The starting design is a nanobody (VHH) that sits across the strands and helices of a FeoA domain-containing protein from Bacillales. All structures and binding outcomes described here are computed predictions, not measurements.

Target sequence: MVLADVKAGISARIVDITQVSALVRRRLIDLDIMEGTVVRIKKILPFGGPYTLEAGGQIIGIRRNEAKQIKVVCE

Starting nanobody sequence: EVQLVESGGGLVQPGRSLTLSCAASGSLTDDEILGWYRQAPGKQRELVAAIYGSGTDQADSVKGRFTISRDNAKNSIYLQMNSLRPEDTALYYCARILTGPRFGTYWGQGTQVTVSS

The predicted pose of the binder on its target:
């Protein structure tokens, strides 16, 4: 499944971030967000708005098109 | 460097209203998530309200009572808090959350809101 399928309040483990742009992938890795990282969806903003997620105690905003390109497994 | 400064907190009686302000030292853009978070003693910081573009969202506990808004000309966001309850007592933080590819989260210092008789 992809990160965009995860409901708010649910944790998921990232399994593949190779489909996002190289720039986005690099910046996620700089934030210690990569394959194996567990993330939790906090809010899904309306009207096509971004997701906020928590990873390693930090809150990150991620666009819906990026969330559609990140493969995860729910835990 | 953009900094966020909250103001408008104070001691108020239950049922009253307050407006919190958050001024940014630099320009706010429409592709950022702007929000208010709060943290009560012994609790985790929680989202109160957020705005992105024209869309807003609020925590269930404050729906119908709190409204977030923005004024781009003043580089500011606001939280209108109506019908305040003692459980709204917390340190309130303004937050600026950048989405990809910029990614970044910036916090203000917080402004205290105390709701007590």
């Amino acid at each position: 499944m992809v990160l965009a399928d995860v409901k708010a309040g649910i944790s998921a483990r990232i399994v593949d971030i190779t489909q996002v742009s190289a720039l986005v992938r690099r910046r996620l890795i700089d934030l210690d967000i990569m394959e194996g990282t567990v993330v939790r969806i906090k809010k899904i903003l309306p009207f096509g708005g971004p997701y906020t997620l928590e990873a390693g105690g930090q809150i990150i905003g991620i666009r819906r098109n990026e969330a559609k390109q990140i493969k995860v497994v729910c835990e | 460097e953009v900094q966020l400064v909250e103001s408008g907190g104070g001691l108020v009686q239950p049922g009253r209203s307050l407006t919190l302000s958050c001024a940014a030292s630099g320009s706010l853009t429409d592709d950022e998530i702007l929000g208010w978070y709060r943290q009560a003693p012994g609790k985790q910081r929680e989202l109160v309200a957020a705005i992105y573009g024209s869309g807003t969202d609020q925590a269930d506990s404050v729906k119908g009572r709190f409204t977030i808004s923005r004024d781009n000309a003043k580089n500011s966001i606001y939280l209108q808090m109506n019908s305040l309850r003692p459980e709204d007592t917390a340190l309130y933080y303004c937050a600026r959350i950048l989405t990809g590819p910029r990614f970044g989260t910036y916090w203000g210092q917080g402004t205290q809101v105390t709701v007590s008789s």

Residues are numbered sequentially along each chain, not by an antibody scheme. Binder I33 in CDR1, Y52 and D57 in CDR2, and framework residues Y37 and L47 cover a strand surface that includes target K43, L45, P50 and I59. CDR3 reaches from these strands to target R63, in a loop, and to a helical patch formed by L23, V24, R27, L28 and L31. Each mutant carries swaps in the nanobody and is built on and compared with the current lead, initially the starting design.

The first mutant, R102G, replaces a CDR3 arginine that only grazes target R27. It underperforms in silico and cannot be placed reliably on the target. Since the arginine contributes little contact, the cost may come from glycine loosening the loop.

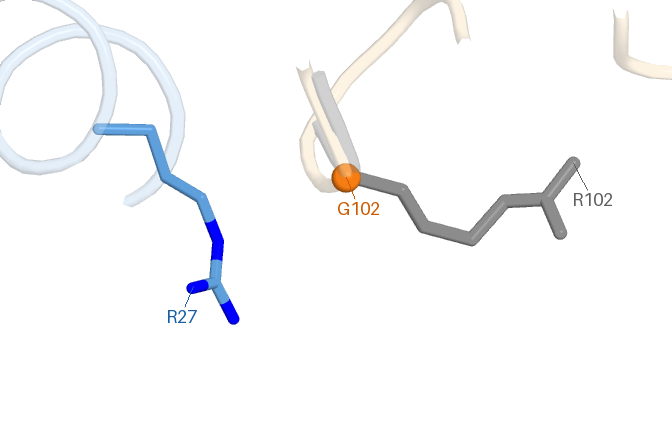
R102G beside target R27, with the old side chain in gray, the new one in orange and target residues in blue. Throughout, dashed lines are the polar contacts of just the one model drawn; the text counts only contacts that most of the models share.

D57N and P101Y are made together. Binder D57 forms a salt bridge with target K43, while P101 rests on target L23 and hydrogen-bonds through its backbone to R27. The pair is predicted to impair binding, and no dependable pose emerges. Loss of the charge or of the proline's rigidity could be responsible.

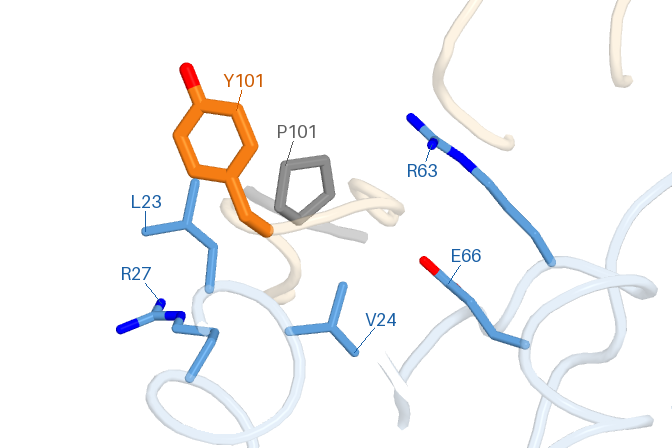
P101Y with target L23, V24, R27, R63 and E66.

G100H adds a side chain to a CDR3 glycine whose backbone hydrogen-bonds to target R63. The mutant is predicted to bind more weakly. Its placement is uncertain, but the loop may lack room for a ring here or need a conformation that favors glycine.

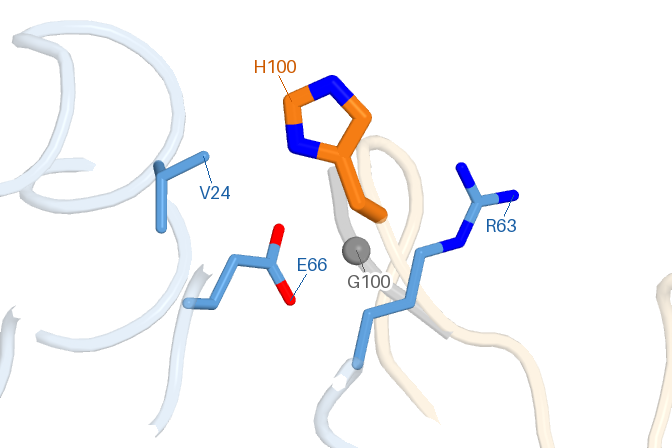
G100H near target V24, R63 and E66.

T99E alters a CDR3 threonine lying against target P50 and G61. This swap underperforms in silico, although the glutamate keeps both contacts and forms a salt bridge with target R63. Partly burying a carboxylate may cost more than the ion pair returns.

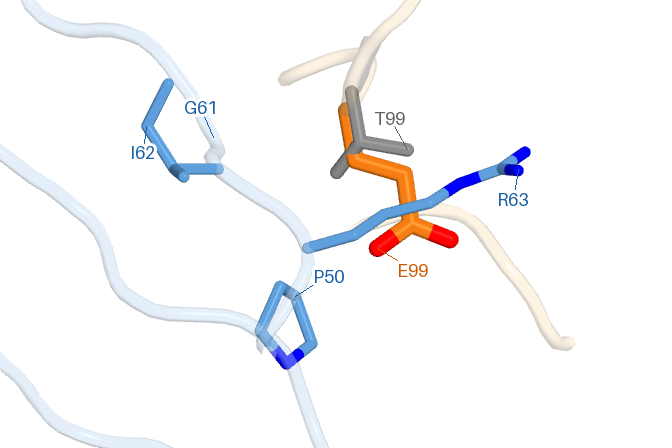
T99E against target P50, G61, I62 and R63.

The next mutant combines I33W and F103K. Binder I33 contacts target L45, P50 and T52, and F103 lies on target V24, R27, L28 and L31. The combination is predicted to impair binding severely and yields no reliable pose. Tryptophan may crowd the strands, and lysine seems ill suited to a largely nonpolar patch beside an arginine, but the two effects cannot be separated.

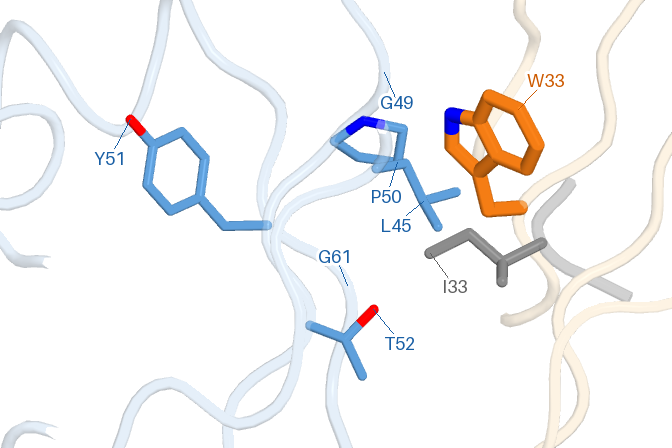
I33W among target L45, G49, P50, Y51, T52 and G61.

P101Q changes only the proline that meets target L23 and R27. Weaker binding is predicted. Glutamine retains the L23 contact and the backbone hydrogen bond to R27, so the contacts do not explain the result; the proline ring may help hold CDR3 in shape.

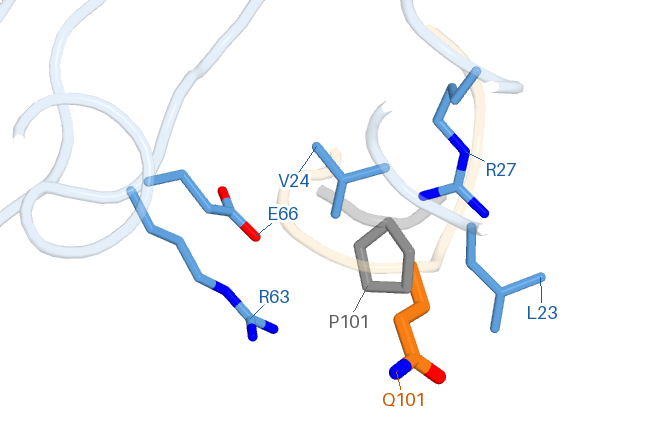
P101Q with target L23, V24, R27, R63 and E66.

D57I puts a nonpolar side chain in place of the aspartate paired with target K43. The mutant outperforms the starting design in silico and becomes the current lead. Isoleucine gives up the salt bridge but still lies against K43 and also reaches target L45. Covering the leucine and the lysine's aliphatic stem is probably worth more than the ion pair.

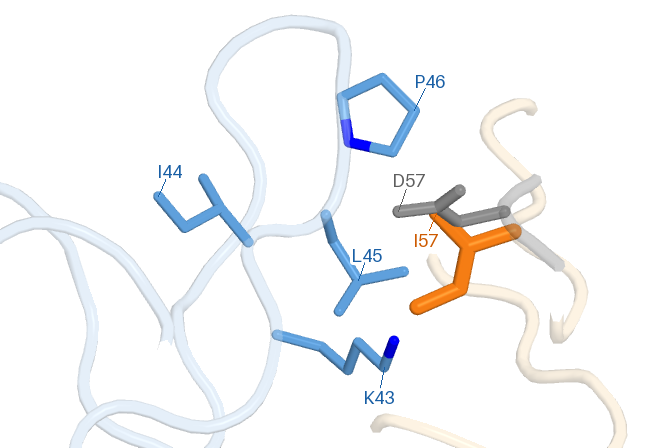
D57I alongside target K43, I44, L45 and P46.

On this background, P101D introduces an acid where proline touches target L23. It is predicted to impair binding. Aspartate keeps that contact and makes a backbone hydrogen bond to target R27, but binder G100 loses its bond to target R63 and binder F103 its contact with target I60. As with glutamine, the loop may sit less well without proline.

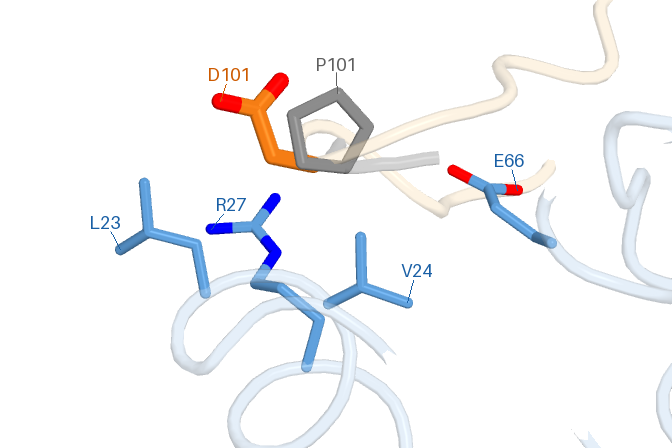
P101D near target L23, V24, R27 and E66.

T99S removes a methyl group from the threonine, which in the current lead touches target P50 and G61 and hydrogen-bonds to R63. The mutant underperforms in silico. Serine contacts target P50, G61 and I62 and bonds to R63 backbone to backbone, while a salt bridge between binder D31 and R63 disappears. That loss, or the reduced nonpolar bulk, may account for the decline.

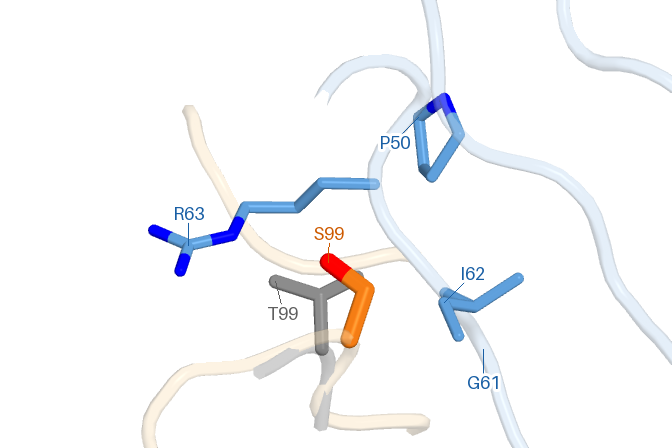
T99S with target P50, G61, I62 and R63.

G100D places an aspartate at the glycine whose backbone bonds to target R63. Predicted binding is far weaker, and the complex has no well-defined arrangement. A positive charge nearby is apparently not enough to accommodate an acid; together with G100H, this suggests that the position needs glycine's small size or backbone freedom.

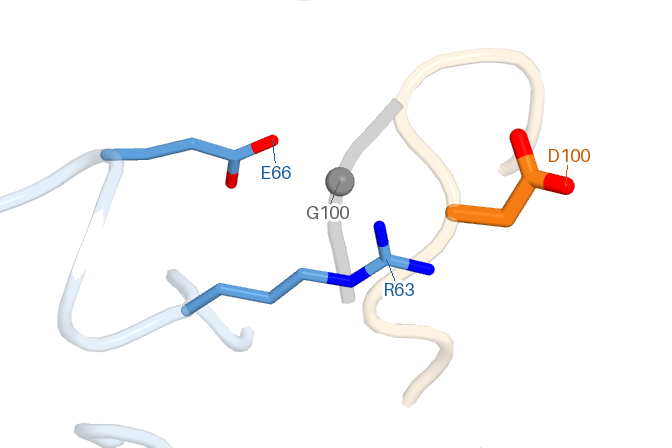
G100D beside target R63 and E66.

F103M replaces the aromatic ring that, in the current lead, contacts target V24, R27, L28, L31, I60 and I62. The swap is predicted to improve binding and is carried forward with D57I. Methionine packs against L28, L31, I60 and I62, and its backbone hydrogen-bonds to R27. Binder I57 now reaches target P46 and binder P101 reaches target V24, whereas binder Y37 leaves target I59, and binder D31 and T99 lose their polar links to target R63. A flexible nonpolar chain may fit between helix and strand more comfortably than a rigid ring.

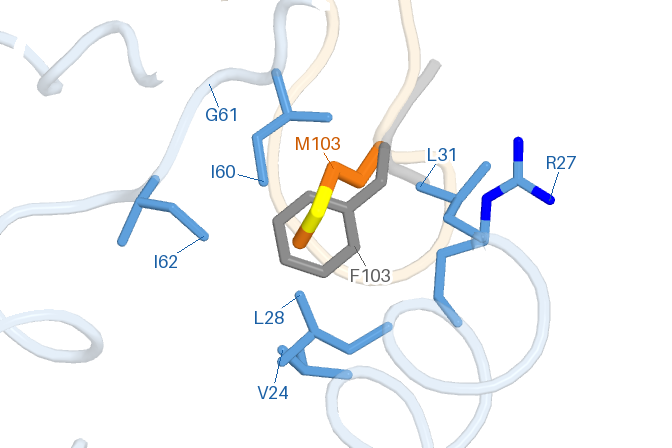
F103M among target V24, R27, L28, L31, I60, G61 and I62.

Y52W is then paired with R102G. Binder Y52 covers target L45, G49 and P50, and R102 has only glancing contact with target R27. The double mutant underperforms in silico. Tryptophan keeps the tyrosine's contacts and adds target G48, glycine stays at the margin of R27, and the links from binder Y37 to target I59 and binder T99 to target R63 return. These gains do not explain the outcome. R102G was unfavorable alone and may be responsible, leaving the effect of tryptophan unresolved.

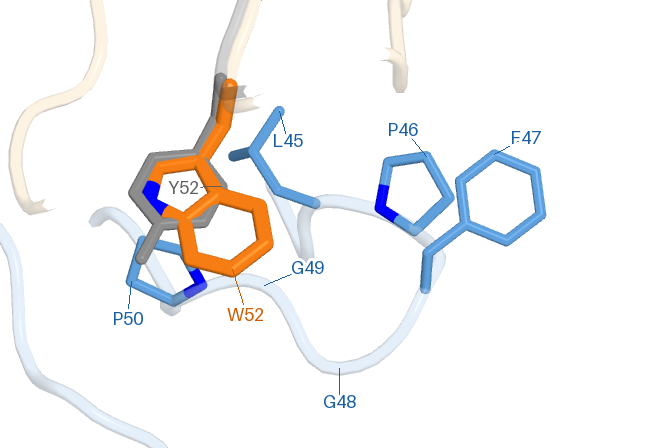
Y52W over target L45, P46, F47, G48, G49 and P50.

I33V shortens the CDR1 isoleucine resting on target L45 and P50. Predicted binding is essentially unchanged, and the current lead keeps isoleucine. Valine touches the same residues, suggesting that a smaller branched aliphatic group suffices. Elsewhere, binder Y37 regains target I59 and binder T99 its hydrogen bond to target R63, while binder P101 loses target V24.

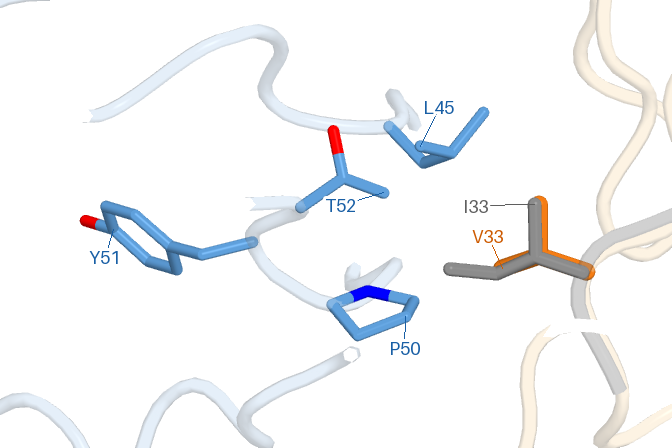
I33V with target L45, P50, Y51 and T52.

Another mutant joins G53R, at a CDR2 glycine with no persistent target contact, to T99L, at the threonine lying against target P50, G61 and R63. It is predicted to bind more tightly, and both swaps enter the current lead. R53 likewise finds no lasting partner, and leucine keeps the threonine's neighbors. Binder D31 recovers its salt bridge with target R63, while binder I57 leaves target P46. Fuller nonpolar packing by leucine is a plausible cause, although neither swap is tested alone.

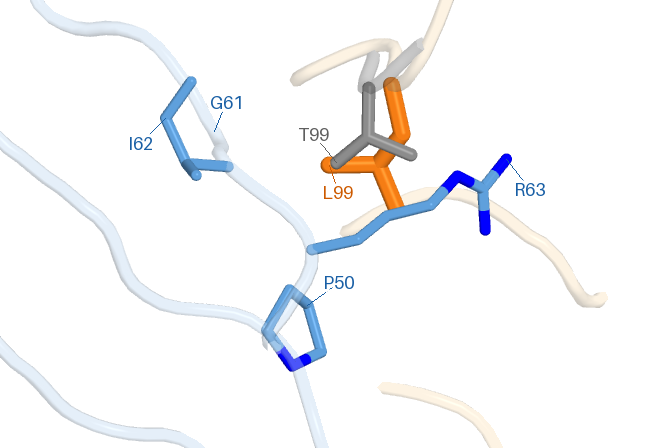
T99L against target P50, G61, I62 and R63.

L99I exchanges that leucine, seated on target P50, G61 and R63, for its isomer. The swap is predicted to impair binding. Isoleucine meets the same residues and binder I57 regains target P46, but binder M103 loses target I62. Branching next to the backbone may shift CDR3, implying that shape matters here as well as hydrophobicity.

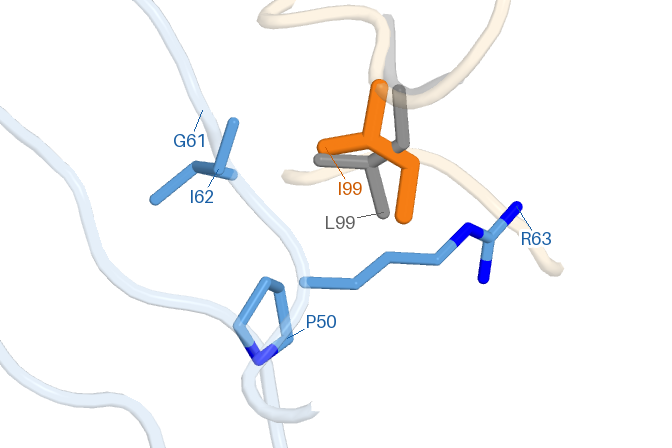
L99I with target P50, G61, I62 and R63.

R102D reverses the charge of the arginine that skims target R27. The mutant performs on a par with the current lead in silico and is not retained. Aspartate remains peripheral, while binder M103 gains packing against target R27 and loses it against I60. Charge appears to matter little at this position.

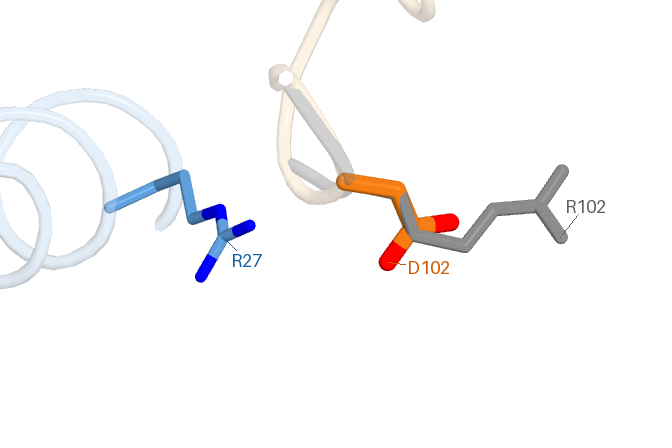
R102D beside target R27.

R102N puts a neutral amide at the same site, on the fringe of target R27. Predicted binding hardly changes, so arginine stays. Asparagine makes equally little contact, and binder M103 again trades target I60 for R27. Tolerance of basic, acidic and neutral residues supports the inference that glycine's cost arises in the backbone.

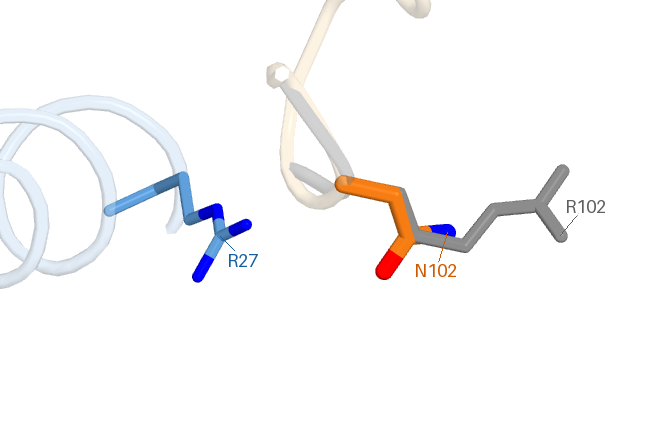
R102N beside target R27.

I33H introduces a polar ring in place of the isoleucine, which in the current lead contacts target P50. It underperforms by a wide margin in silico. Histidine touches target L45 as well as P50, but binder D31 loses its salt bridge with target R63 and binder L47 its contact with target K43. The ring may be poorly accommodated on this nonpolar surface and disturb how the nanobody sits.

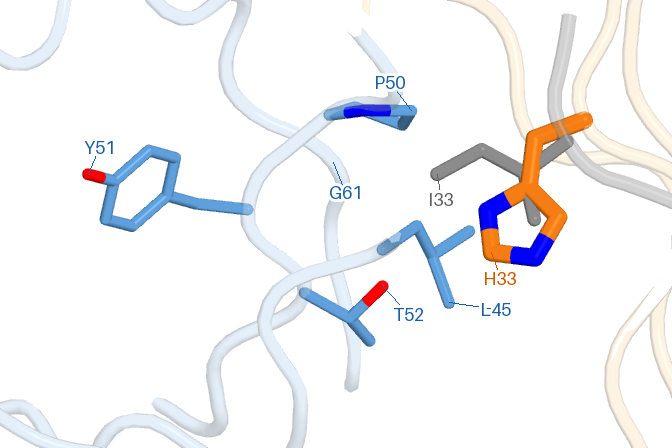
I33H among target L45, P50, Y51, T52 and G61.

The best design of the series carries G53R, D57I, T99L and F103M. It far outperforms the starting design in silico, and its interface is predicted with confidence.

Final nanobody sequence: EVQLVESGGGLVQPGRSLTLSCAASGSLTDDEILGWYRQAPGKQRELVAAIYRSGTIQADSVKGRFTISRDNAKNSIYLQMNSLRPEDTALYYCARILLGPRMGTYWGQGTQVTVSS

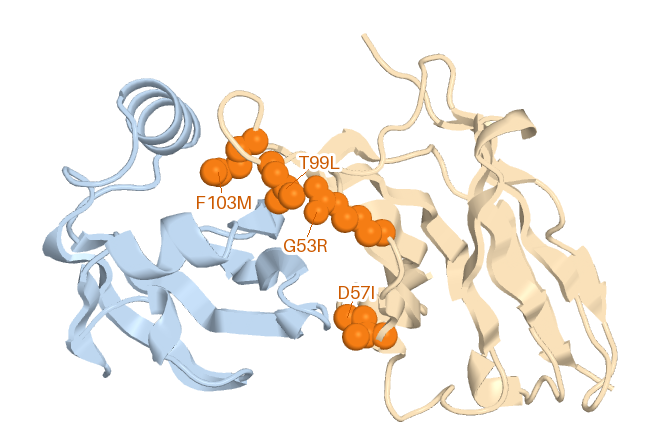
The final complex, with the target in pale blue, the binder in pale orange and side chains that differ from the start as orange spheres.

Against this target, the predictions favor well-fitted nonpolar side chains on the strands and the adjoining helical patch. Target K43, L45 and P50 are covered by binder I33, L47, Y52 and I57, with a compact aliphatic residue, isoleucine or valine, favored at 33 and isoleucine preferred to a salt-bridging aspartate at 57. In CDR3, methionine is preferred to phenylalanine at 103, where it meets target L28, L31, I60 and I62. Leucine at 99, introduced alongside R53, suits the surface at target P50, G61 and R63 better than isoleucine does. Glycine at 100 and proline at 101 are favored, probably for loop shape, whereas 102 accepts varied polar side chains. Binder I97 on target I60, binder T105 bonded to the backbone of target I59, and binder D31 paired with target R63 complete the interface, although none is varied here.

The predictions disfavor histidine at 33, glutamate or serine at 99, the tested replacements of G100 and P101, and glycine at 102; tryptophan at 33 and lysine at 103 are strongly disfavored as a pair. Acids placed near target R27 or R63 bring no predicted gain in these mutants, so a nearby opposite charge appears to be a poorer guide than side-chain fit and loop geometry.